A minibinder against a Cytophagales alpha/beta fold hydrolase

The surface that the binder covers on this Cytophagales alpha/beta fold hydrolase consists of an exposed beta strand, a neighbouring helical face rich in aromatic side chains, and the loops around them. The 79-residue minibinder pairs its second strand with the target's strand and lays its third helix across the helical face.

Target sequence: MKEDYRKWYSRHLGRDIEMLVFGHWGYPVLVFPTTMGRYYEAKDFKLTEAARGHIEAGRVKLYCIDSTDRDSWYARHLPPGTQIYNHTLYDRMVNDELVPQLQRECGVHKIGVTGCSFGGFQALNFAFRHPDKVAHLWTMGAATLAPSPPL

Starting binder: MTDEEIVKFLKKMVKKTGKKYGFSPKLVEDVLDMLKGNKYSIVGGILHVEFDEDSPPHSPEIQEFIMFFAKEMMKKMLN

Backbone model:
Amino acid sequence: MKEDYRKWYSRHLGRDIEMLVFGHWGYPVLVFPTTMGRYYEAKDFKLTEAARGHIEAGRVKLYCIDSTDRDSWYARHLPPGTQIYNHTLYDRMVNDELVPQLQRECGVHKIGVTGCSFGGFQALNFAFRHPDKVAHLWTMGAATLAPSPPL
Amino acid sequence: MTDEEIVKFLKKMVKKTGKKYGFSPKLVEDVLDMLKGNKYSIVGGILHVEFDEDSPPHSPEIQEFIMFFAKEMMKKMLN
């Protein structure tokens, strides 16, 4: 399957950010990595291999973005408001710099977002903040969202 | 979980967030109303949300609230 490495300078982040893109065409799905994970994580964990049939058929195009959660959600030495501000810069990068790439390349107005564990959580945050940009959210680990089961 | 059970849980988390961080009751109600336009399901441990096609961009106040909401959701999901 087609694999494309991308790196660009993010004005919002003030640094380079990296991404792996899998596929030639299809519905664009933005994939967030797990806790302190990297842009290559979905490949290393065989998620992209498990999706090969769909990717090669042109049904889906995966965009596996890097994370800056070390500087935001997991910068626990900082006050909560500062942690959220640092995440705001990442959120602006995704909305203003990354989503336009998905929209332009796949010819859609609204994208899909997904991830596992913490990555599903980053997807949840982005989708609810930007419902004008997101048609579908898939977040794994949803069992922890349910009320405790009865005894 | 049913759509109604998922919405009930999300509403509870929104109200908890509003109380914890001192957001106005009006802002909390606006966020609660936002939840109503979406379709929810959980299948195989995966939450799927389908957003309303006509969803508008959020105000800065709703944007800020949602980041605190996401933080509380993260604590719940990872603990």

Every structure and outcome here is computed by a predictive model, and none is measured in an assay. Each step mutates the incumbent, the best design so far, and is compared with it.

Step 1. Asparagine goes in place of Val49, in the binder's second strand, and arginine in place of Lys71, in its third helix. The predicted effect is strongly negative. Val49 pairs its backbone with target Leu137 and packs against that residue and Phe128, while Lys71 rests on target Trp73. The variant cannot be placed reliably on the target. A polar amide in the valine's hydrophobic site is a plausible cause, though the two mutations are not separated.

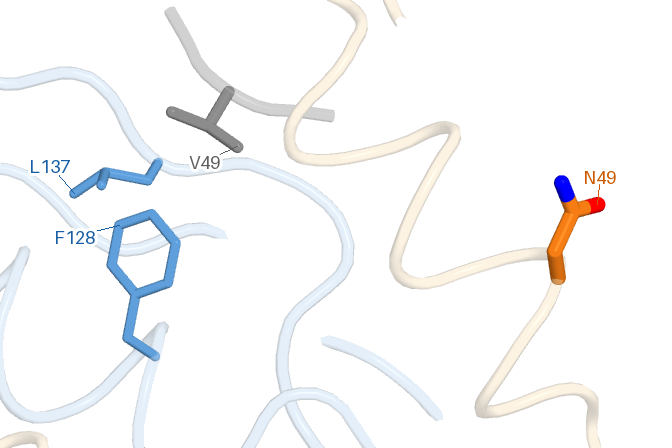
Asparagine in place of Val49, overlaid on the earlier design's pose beside target Phe128 and Leu137, with the old side chain gray, the new one orange and target residues blue. Dashes in these pictures mark polar contacts in a single prediction; some don't hold up in repeat predictions, and the text doesn't count them.

Step 2. With arginine in place of Gln63, in the third helix, predicted binding is improved. The glutamine packs and hydrogen bonds with target Arg129. Arginine stays engaged with that residue, now bonding to its backbone, and adds packing and a hydrogen bond with target His130. The longer reach probably explains the gain, and this design becomes the incumbent.

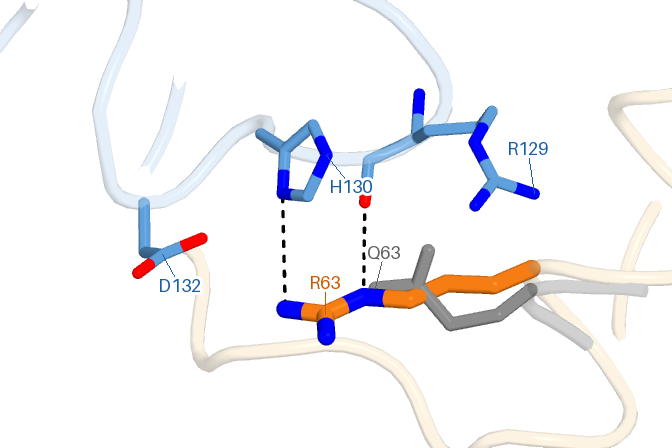
Arginine in place of Gln63, with target Arg129, His130 and Asp132.

Step 3. Methionine in place of Leu78, at the end of the third helix, leaves predicted binding essentially unchanged. Leucine only grazes target Tyr74, and methionine only grazes target Ser117. Either hydrophobic side chain seems adequate at this margin, and Leu78 stays.

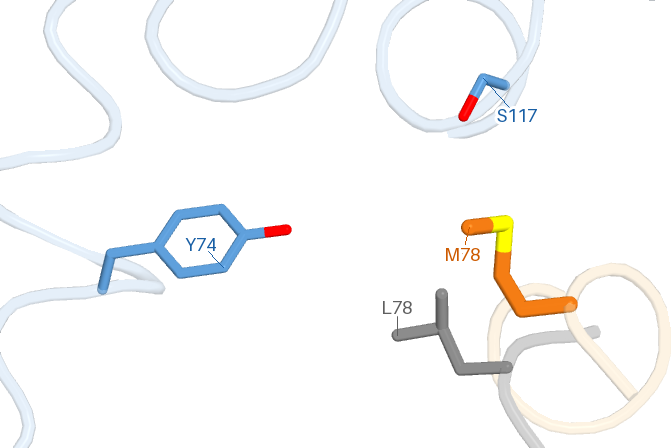
Methionine in place of Leu78, with target Tyr74 and Ser117.

Step 4. Tyrosine in place of Phe68, also in the third helix, has a neutral predicted effect. Both rings lie against target Ile84, and the added hydroxyl finds no partner on the target. The incumbent keeps phenylalanine.

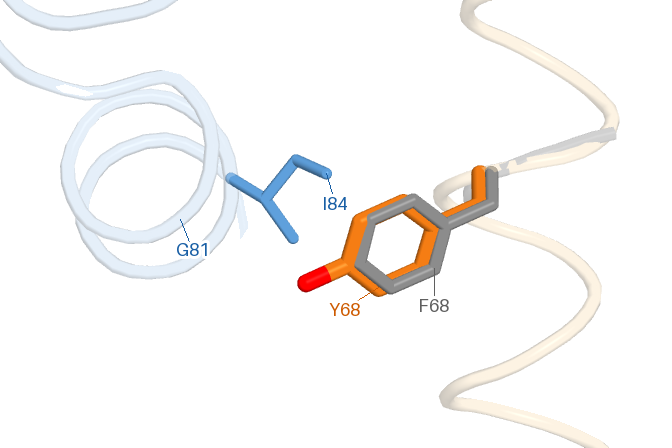
Tyrosine in place of Phe68, with target Gly81 and Ile84.

Step 5. The second strand takes glutamine in place of Glu50, and predicted affinity is about the same. The amide packs on target His136 as the acid does, which suggests that the negative charge contributes little. The mutation is not kept.

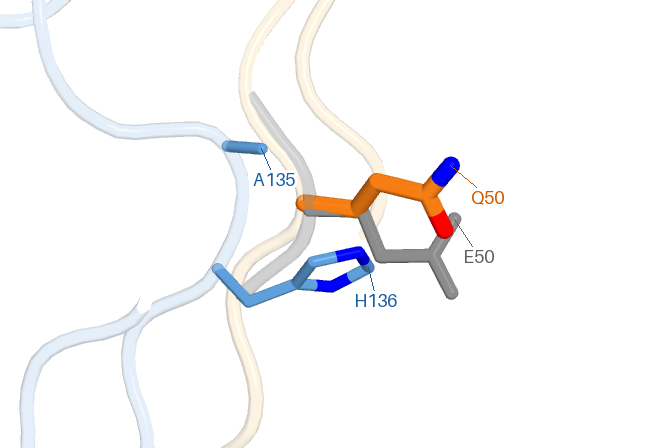
Glutamine in place of Glu50, with target Ala135 and His136.

Step 6. This step combines methionine in place of His48, in the second strand, with histidine in place of Arg63. Predicted binding is reduced. Methionine keeps the packing on target Trp138 but gives up the hydrogen bond and packing with His136. The shorter histidine at 63 still holds target Arg129 but no longer reaches His130. Either loss could account for the drop.

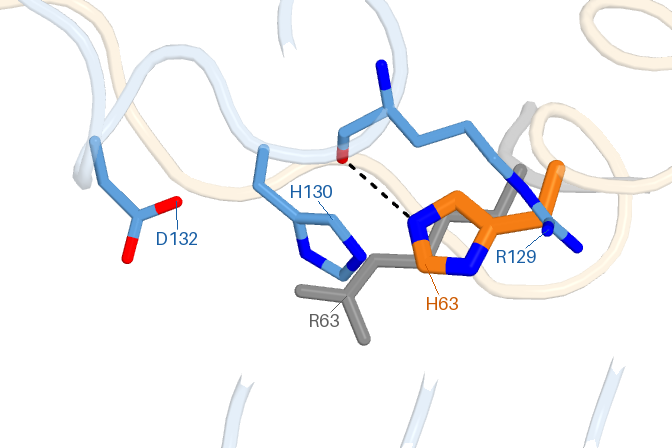
Histidine in place of Arg63, with target Arg129, His130 and Asp132.

Step 7. With isoleucine in place of Phe68, the design is expected to be a weaker binder. Phenylalanine reaches target Ile84, whereas isoleucine makes no consistent contact. Since tyrosine is tolerated, the likely requirement is the reach of an aromatic ring, and a beta-branched residue also suits a helix less well.

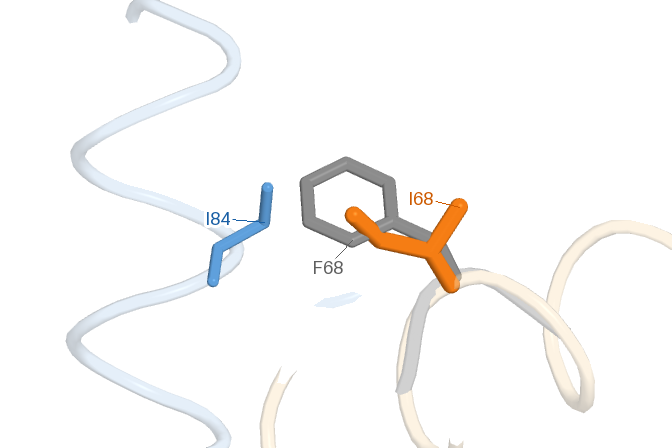
Isoleucine in place of Phe68, with target Ile84.

Step 8. Tyrosine goes in place of Asp52, in the loop after the second strand, and isoleucine in place of Phe69, in the third helix. Predicted affinity is lower. The backbone hydrogen bond from position 52 to target Lys110 survives, while position 69 loses its faint contact with target Leu124. Binder Leu47 also stops packing on target Thr139. These small shifts do not clearly explain the result.

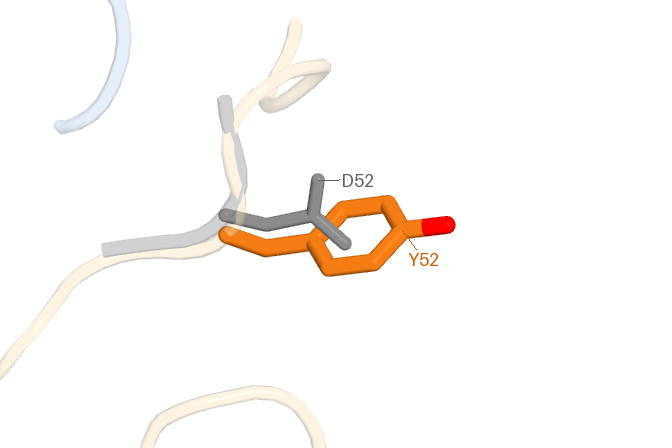
Tyrosine in place of Asp52, with no target residue close enough to be drawn.

Step 9. For tyrosine in place of Ile66, in the third helix, the predicted effect is negative. Both side chains pack on target Phe128 and Arg129. With tyrosine, however, binder Met34 loses contact with Phe128, and binder Arg63 loses its hydrogen bond to the Arg129 backbone. The larger ring may crowd a site that isoleucine already fills.

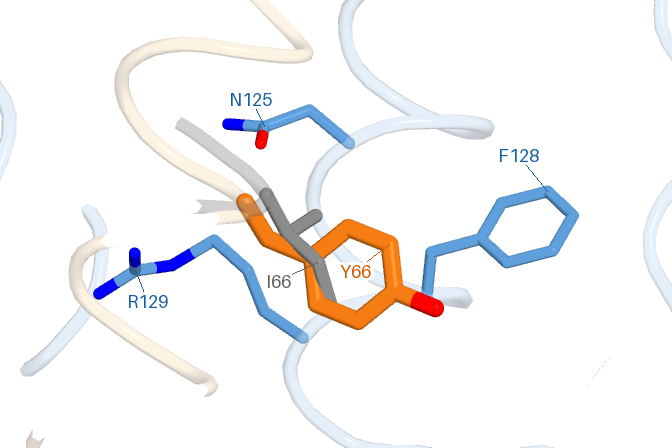
Tyrosine in place of Ile66, with target Asn125, Phe128 and Arg129.

Step 10. Tryptophan in place of Arg63 leaves predicted binding about where it is. The indole packs on target Arg129 and His130 but lacks arginine's hydrogen bond to His130, and binder His58 loses its bond to the target's Phe128 backbone. Reaching His130 with a large side chain may therefore matter more than charge or that particular bond. Arginine remains in the incumbent.

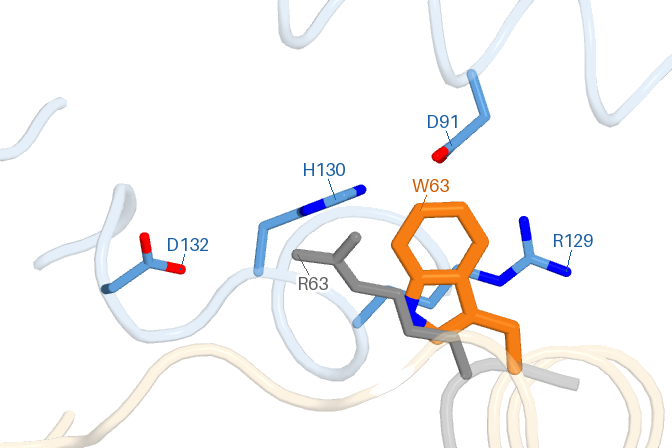
Tryptophan in place of Arg63, with target Asp91, Arg129, His130 and Asp132.

Step 11. With alanine in place of Phe51, just past the second strand, predicted affinity is far lower. The phenyl ring sits in a pocket lined by target Ala127, Phe128, Pro131 and Val134. Alanine keeps the backbone hydrogen bond with target Ala135 and touches that residue, but leaves the pocket empty. The ring appears to be a principal anchor.

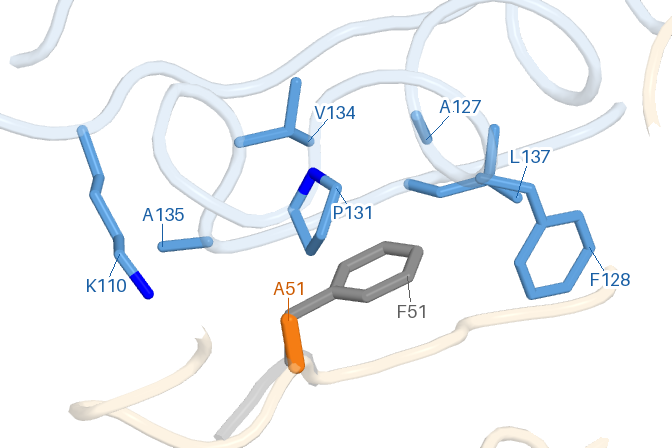
Alanine in place of Phe51, with target residues including Ala127, Phe128, Pro131, Val134 and Ala135.

Step 12. Threonine in place of Leu47, in the second strand, has no appreciable predicted effect. Backbone pairing with target Thr139 persists. The side chain trades packing on Thr139 for packing on target Leu145 and a hydrogen bond to its backbone, apparently an even exchange. Leu47 is retained.

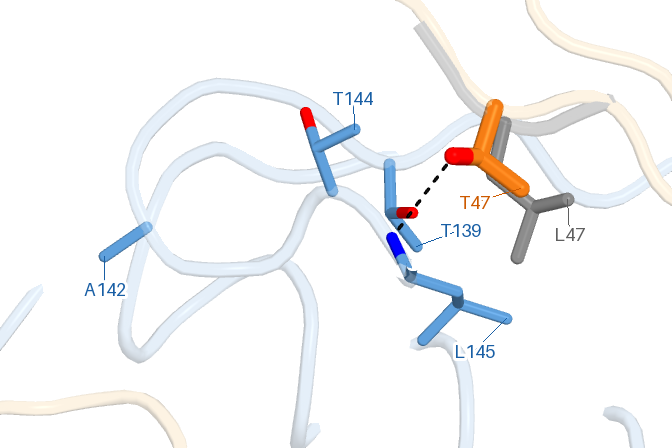
Threonine in place of Leu47, with target Thr139, Ala142, Thr144 and Leu145.

Step 13. Tyrosine goes in place of both Phe9, in the first helix, and Phe51. The variant is expected to be a weaker binder. Position 9 still packs on target Leu145, and position 51 keeps its pocket contacts while adding packing on target Ala135. Binder Lys71 loses contact with target Trp73. A hydroxyl may be costly in either nonpolar setting, but the contacts do not settle the cause.

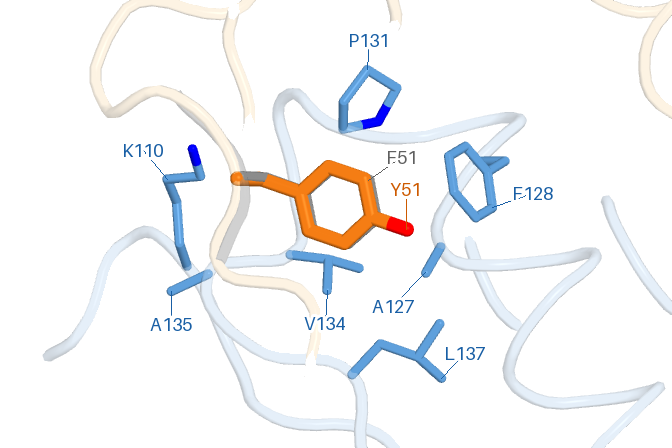
Tyrosine in place of Phe51, with target residues including Ala127, Phe128, Pro131, Val134 and Ala135.

Step 14. Methionine in place of Tyr40, in the first strand, comes with phenylalanine in place of His48. Predicted binding is sharply reduced. Methionine packs on target Phe128, which the tyrosine only brushes, while binder Met34 loses that contact. Phenylalanine covers target His136 and Trp138 but cannot form the histidine's hydrogen bond to His136. That bond is also lost in step 6, which suggests it matters, although neither step isolates it.

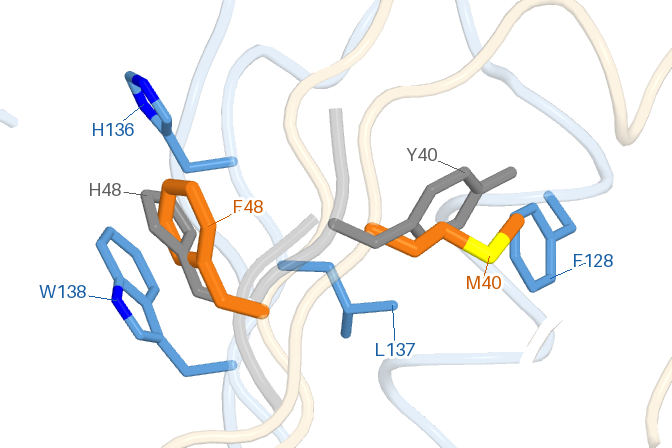
Phenylalanine in place of His48 and methionine in place of Tyr40, with target Phe128, His136, Leu137 and Trp138.

Step 15. Leucine goes in place of both Asn38 and Pro57, each in a binder loop, and the predicted effect is severely negative. In the incumbent, Asn38 lies at the fringe of target Phe128 and Pro57 rests on target Asp132. The variant has no dependable modelled position, so its contacts cannot be read. Asparagine and proline often stabilize turns, and either replacement might disturb a loop's shape.

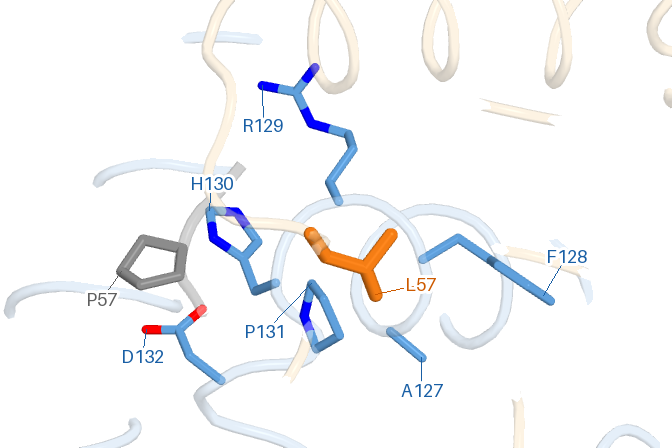
Leucine in place of Pro57, overlaid on the earlier design's pose, with the target segment from Ala127 to Asp132.

Step 16. With aspartate in place of Glu50, predicted binding is effectively unchanged. Where glutamate packs on target His136, the shorter acid hydrogen bonds to it, and binder His48 loses both its bond and its packing there. One polar partner for His136 seems to substitute for another. The incumbent stands.

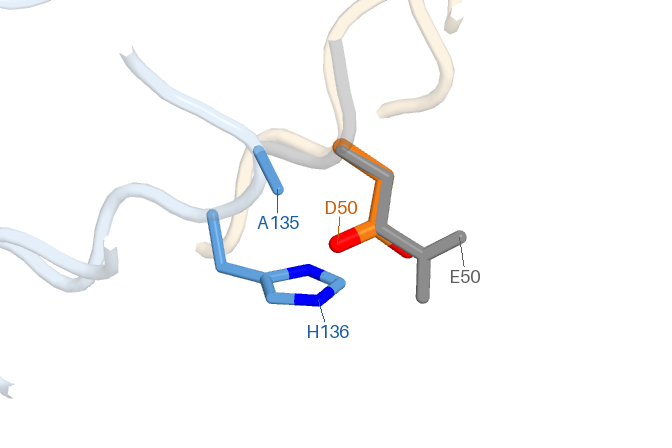
Aspartate in place of Glu50, with target Ala135 and His136.

Step 17. The third helix takes threonine in place of Met67 and methionine in place of Lys71. This design is expected to be a stronger binder. Met67 packs on target Ile84, His87 and Arg129, whereas threonine packs on target Trp73 and hydrogen bonds to Asn125 and Arg129. Met71 keeps the lysine's contact with Trp73 and adds target Phe121. A hydroxyl among polar groups and an uncharged chain against aromatic rings both make chemical sense, but their shares cannot be separated. Both mutations enter the incumbent.

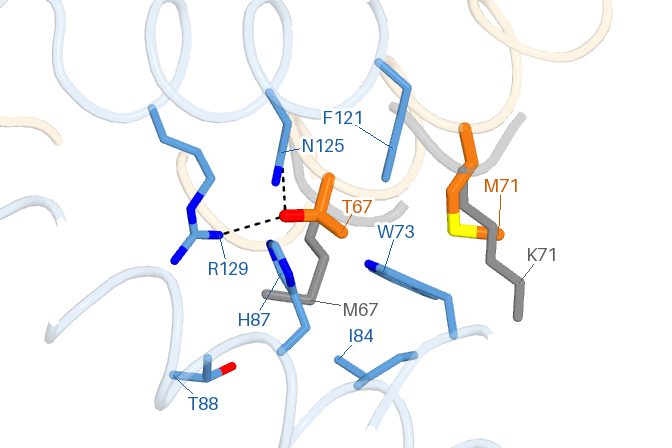
Threonine in place of Met67 and methionine in place of Lys71, with target residues including Trp73, Phe121, Asn125 and Arg129.

Step 18. Phenylalanine in place of Met74 and glutamine in place of Lys76, late in the third helix, leave predicted affinity much the same. The ring keeps methionine's contacts with target Phe118 and Phe121 and adds Ser117, which binder Leu78 relinquishes. Position 76 loses its backbone hydrogen bond to target Thr144 and only skims Thr144 and Leu145. Gains and losses may cancel, and neither mutation is kept.

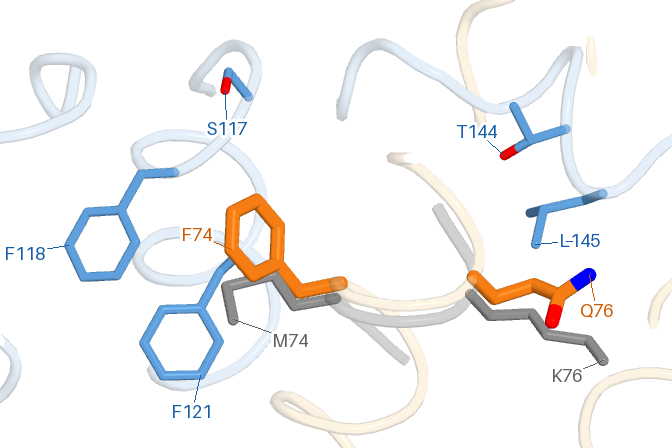
Phenylalanine in place of Met74 and glutamine in place of Lys76, with target Ser117, Phe118, Phe121, Thr144 and Leu145.

Step 19. With proline in place of Leu47, predicted binding is greatly reduced. A backbone hydrogen bond with target Thr139 remains in the model, but binder Val49, Arg63 and Thr67 lose their packing on target Phe128, Arg129 and Trp73, respectively. Since threonine is tolerated here, the fault probably lies in proline's constrained backbone and missing amide hydrogen, which suit strand pairing poorly.

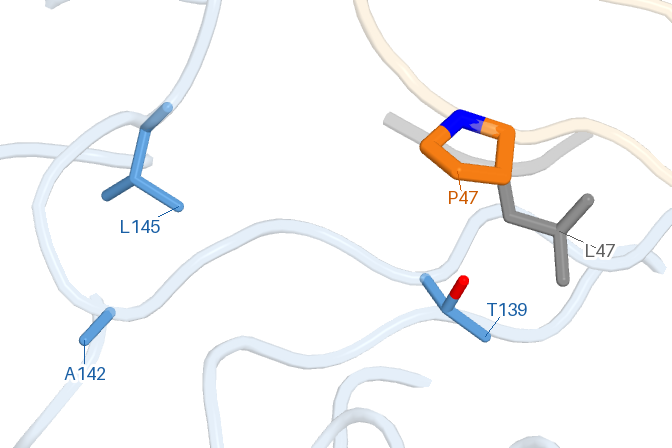
Proline in place of Leu47, with target Thr139, Ala142 and Leu145.

The best design overall comes from step 17 and carries arginine in place of Gln63, threonine in place of Met67 and methionine in place of Lys71. Its interface is modelled with confidence, and it is expected to be a much stronger binder than the starting design.

Final binder: MTDEEIVKFLKKMVKKTGKKYGFSPKLVEDVLDMLKGNKYSIVGGILHVEFDEDSPPHSPEIREFITFFAMEMMKKMLN

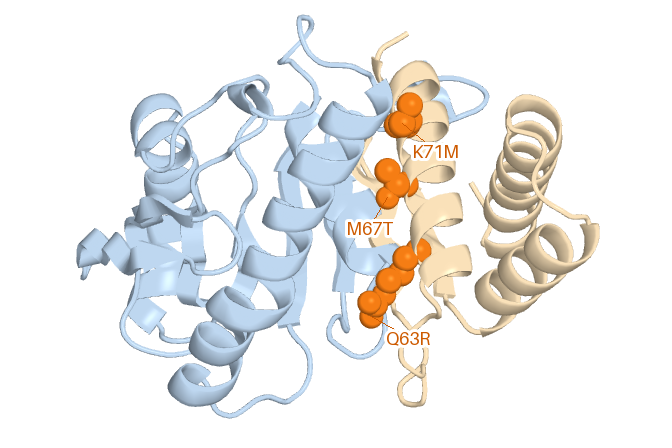
The final complex, with the target pale blue, the binder pale orange and the side chains that differ from the start shown as orange spheres.

The predictions favor a binder with a regular strand paired to the target's Leu137 and Thr139, followed by a phenylalanine at binder position 51 to fill the pocket beside target Phe128. Along that strand they appear to prefer a hydrophobic residue at 49 and a hydrogen bonding partner for target His136, supplied by His48 or Asp50. Leucine or threonine serves at 47.

On the third helix, they favor a large side chain at 63 that reaches target His130, and isoleucine over tyrosine at 66. They also favor the pairing of Thr67, which bonds to target Asn125 and Arg129, with Met71, which lies against target Trp73 and Phe121. An aromatic ring is preferred to isoleucine at 68, at least alongside the original Met67, while positions 50 and 78 accept conservative changes.

The clearest things to avoid are proline in the pairing strand and a small residue at 51. Evidence from paired mutations also argues, less firmly, against a polar residue at 49, a nonpolar one at 48, extra hydroxyls at 9 and 51, and leucines in the loops at 38 and 57.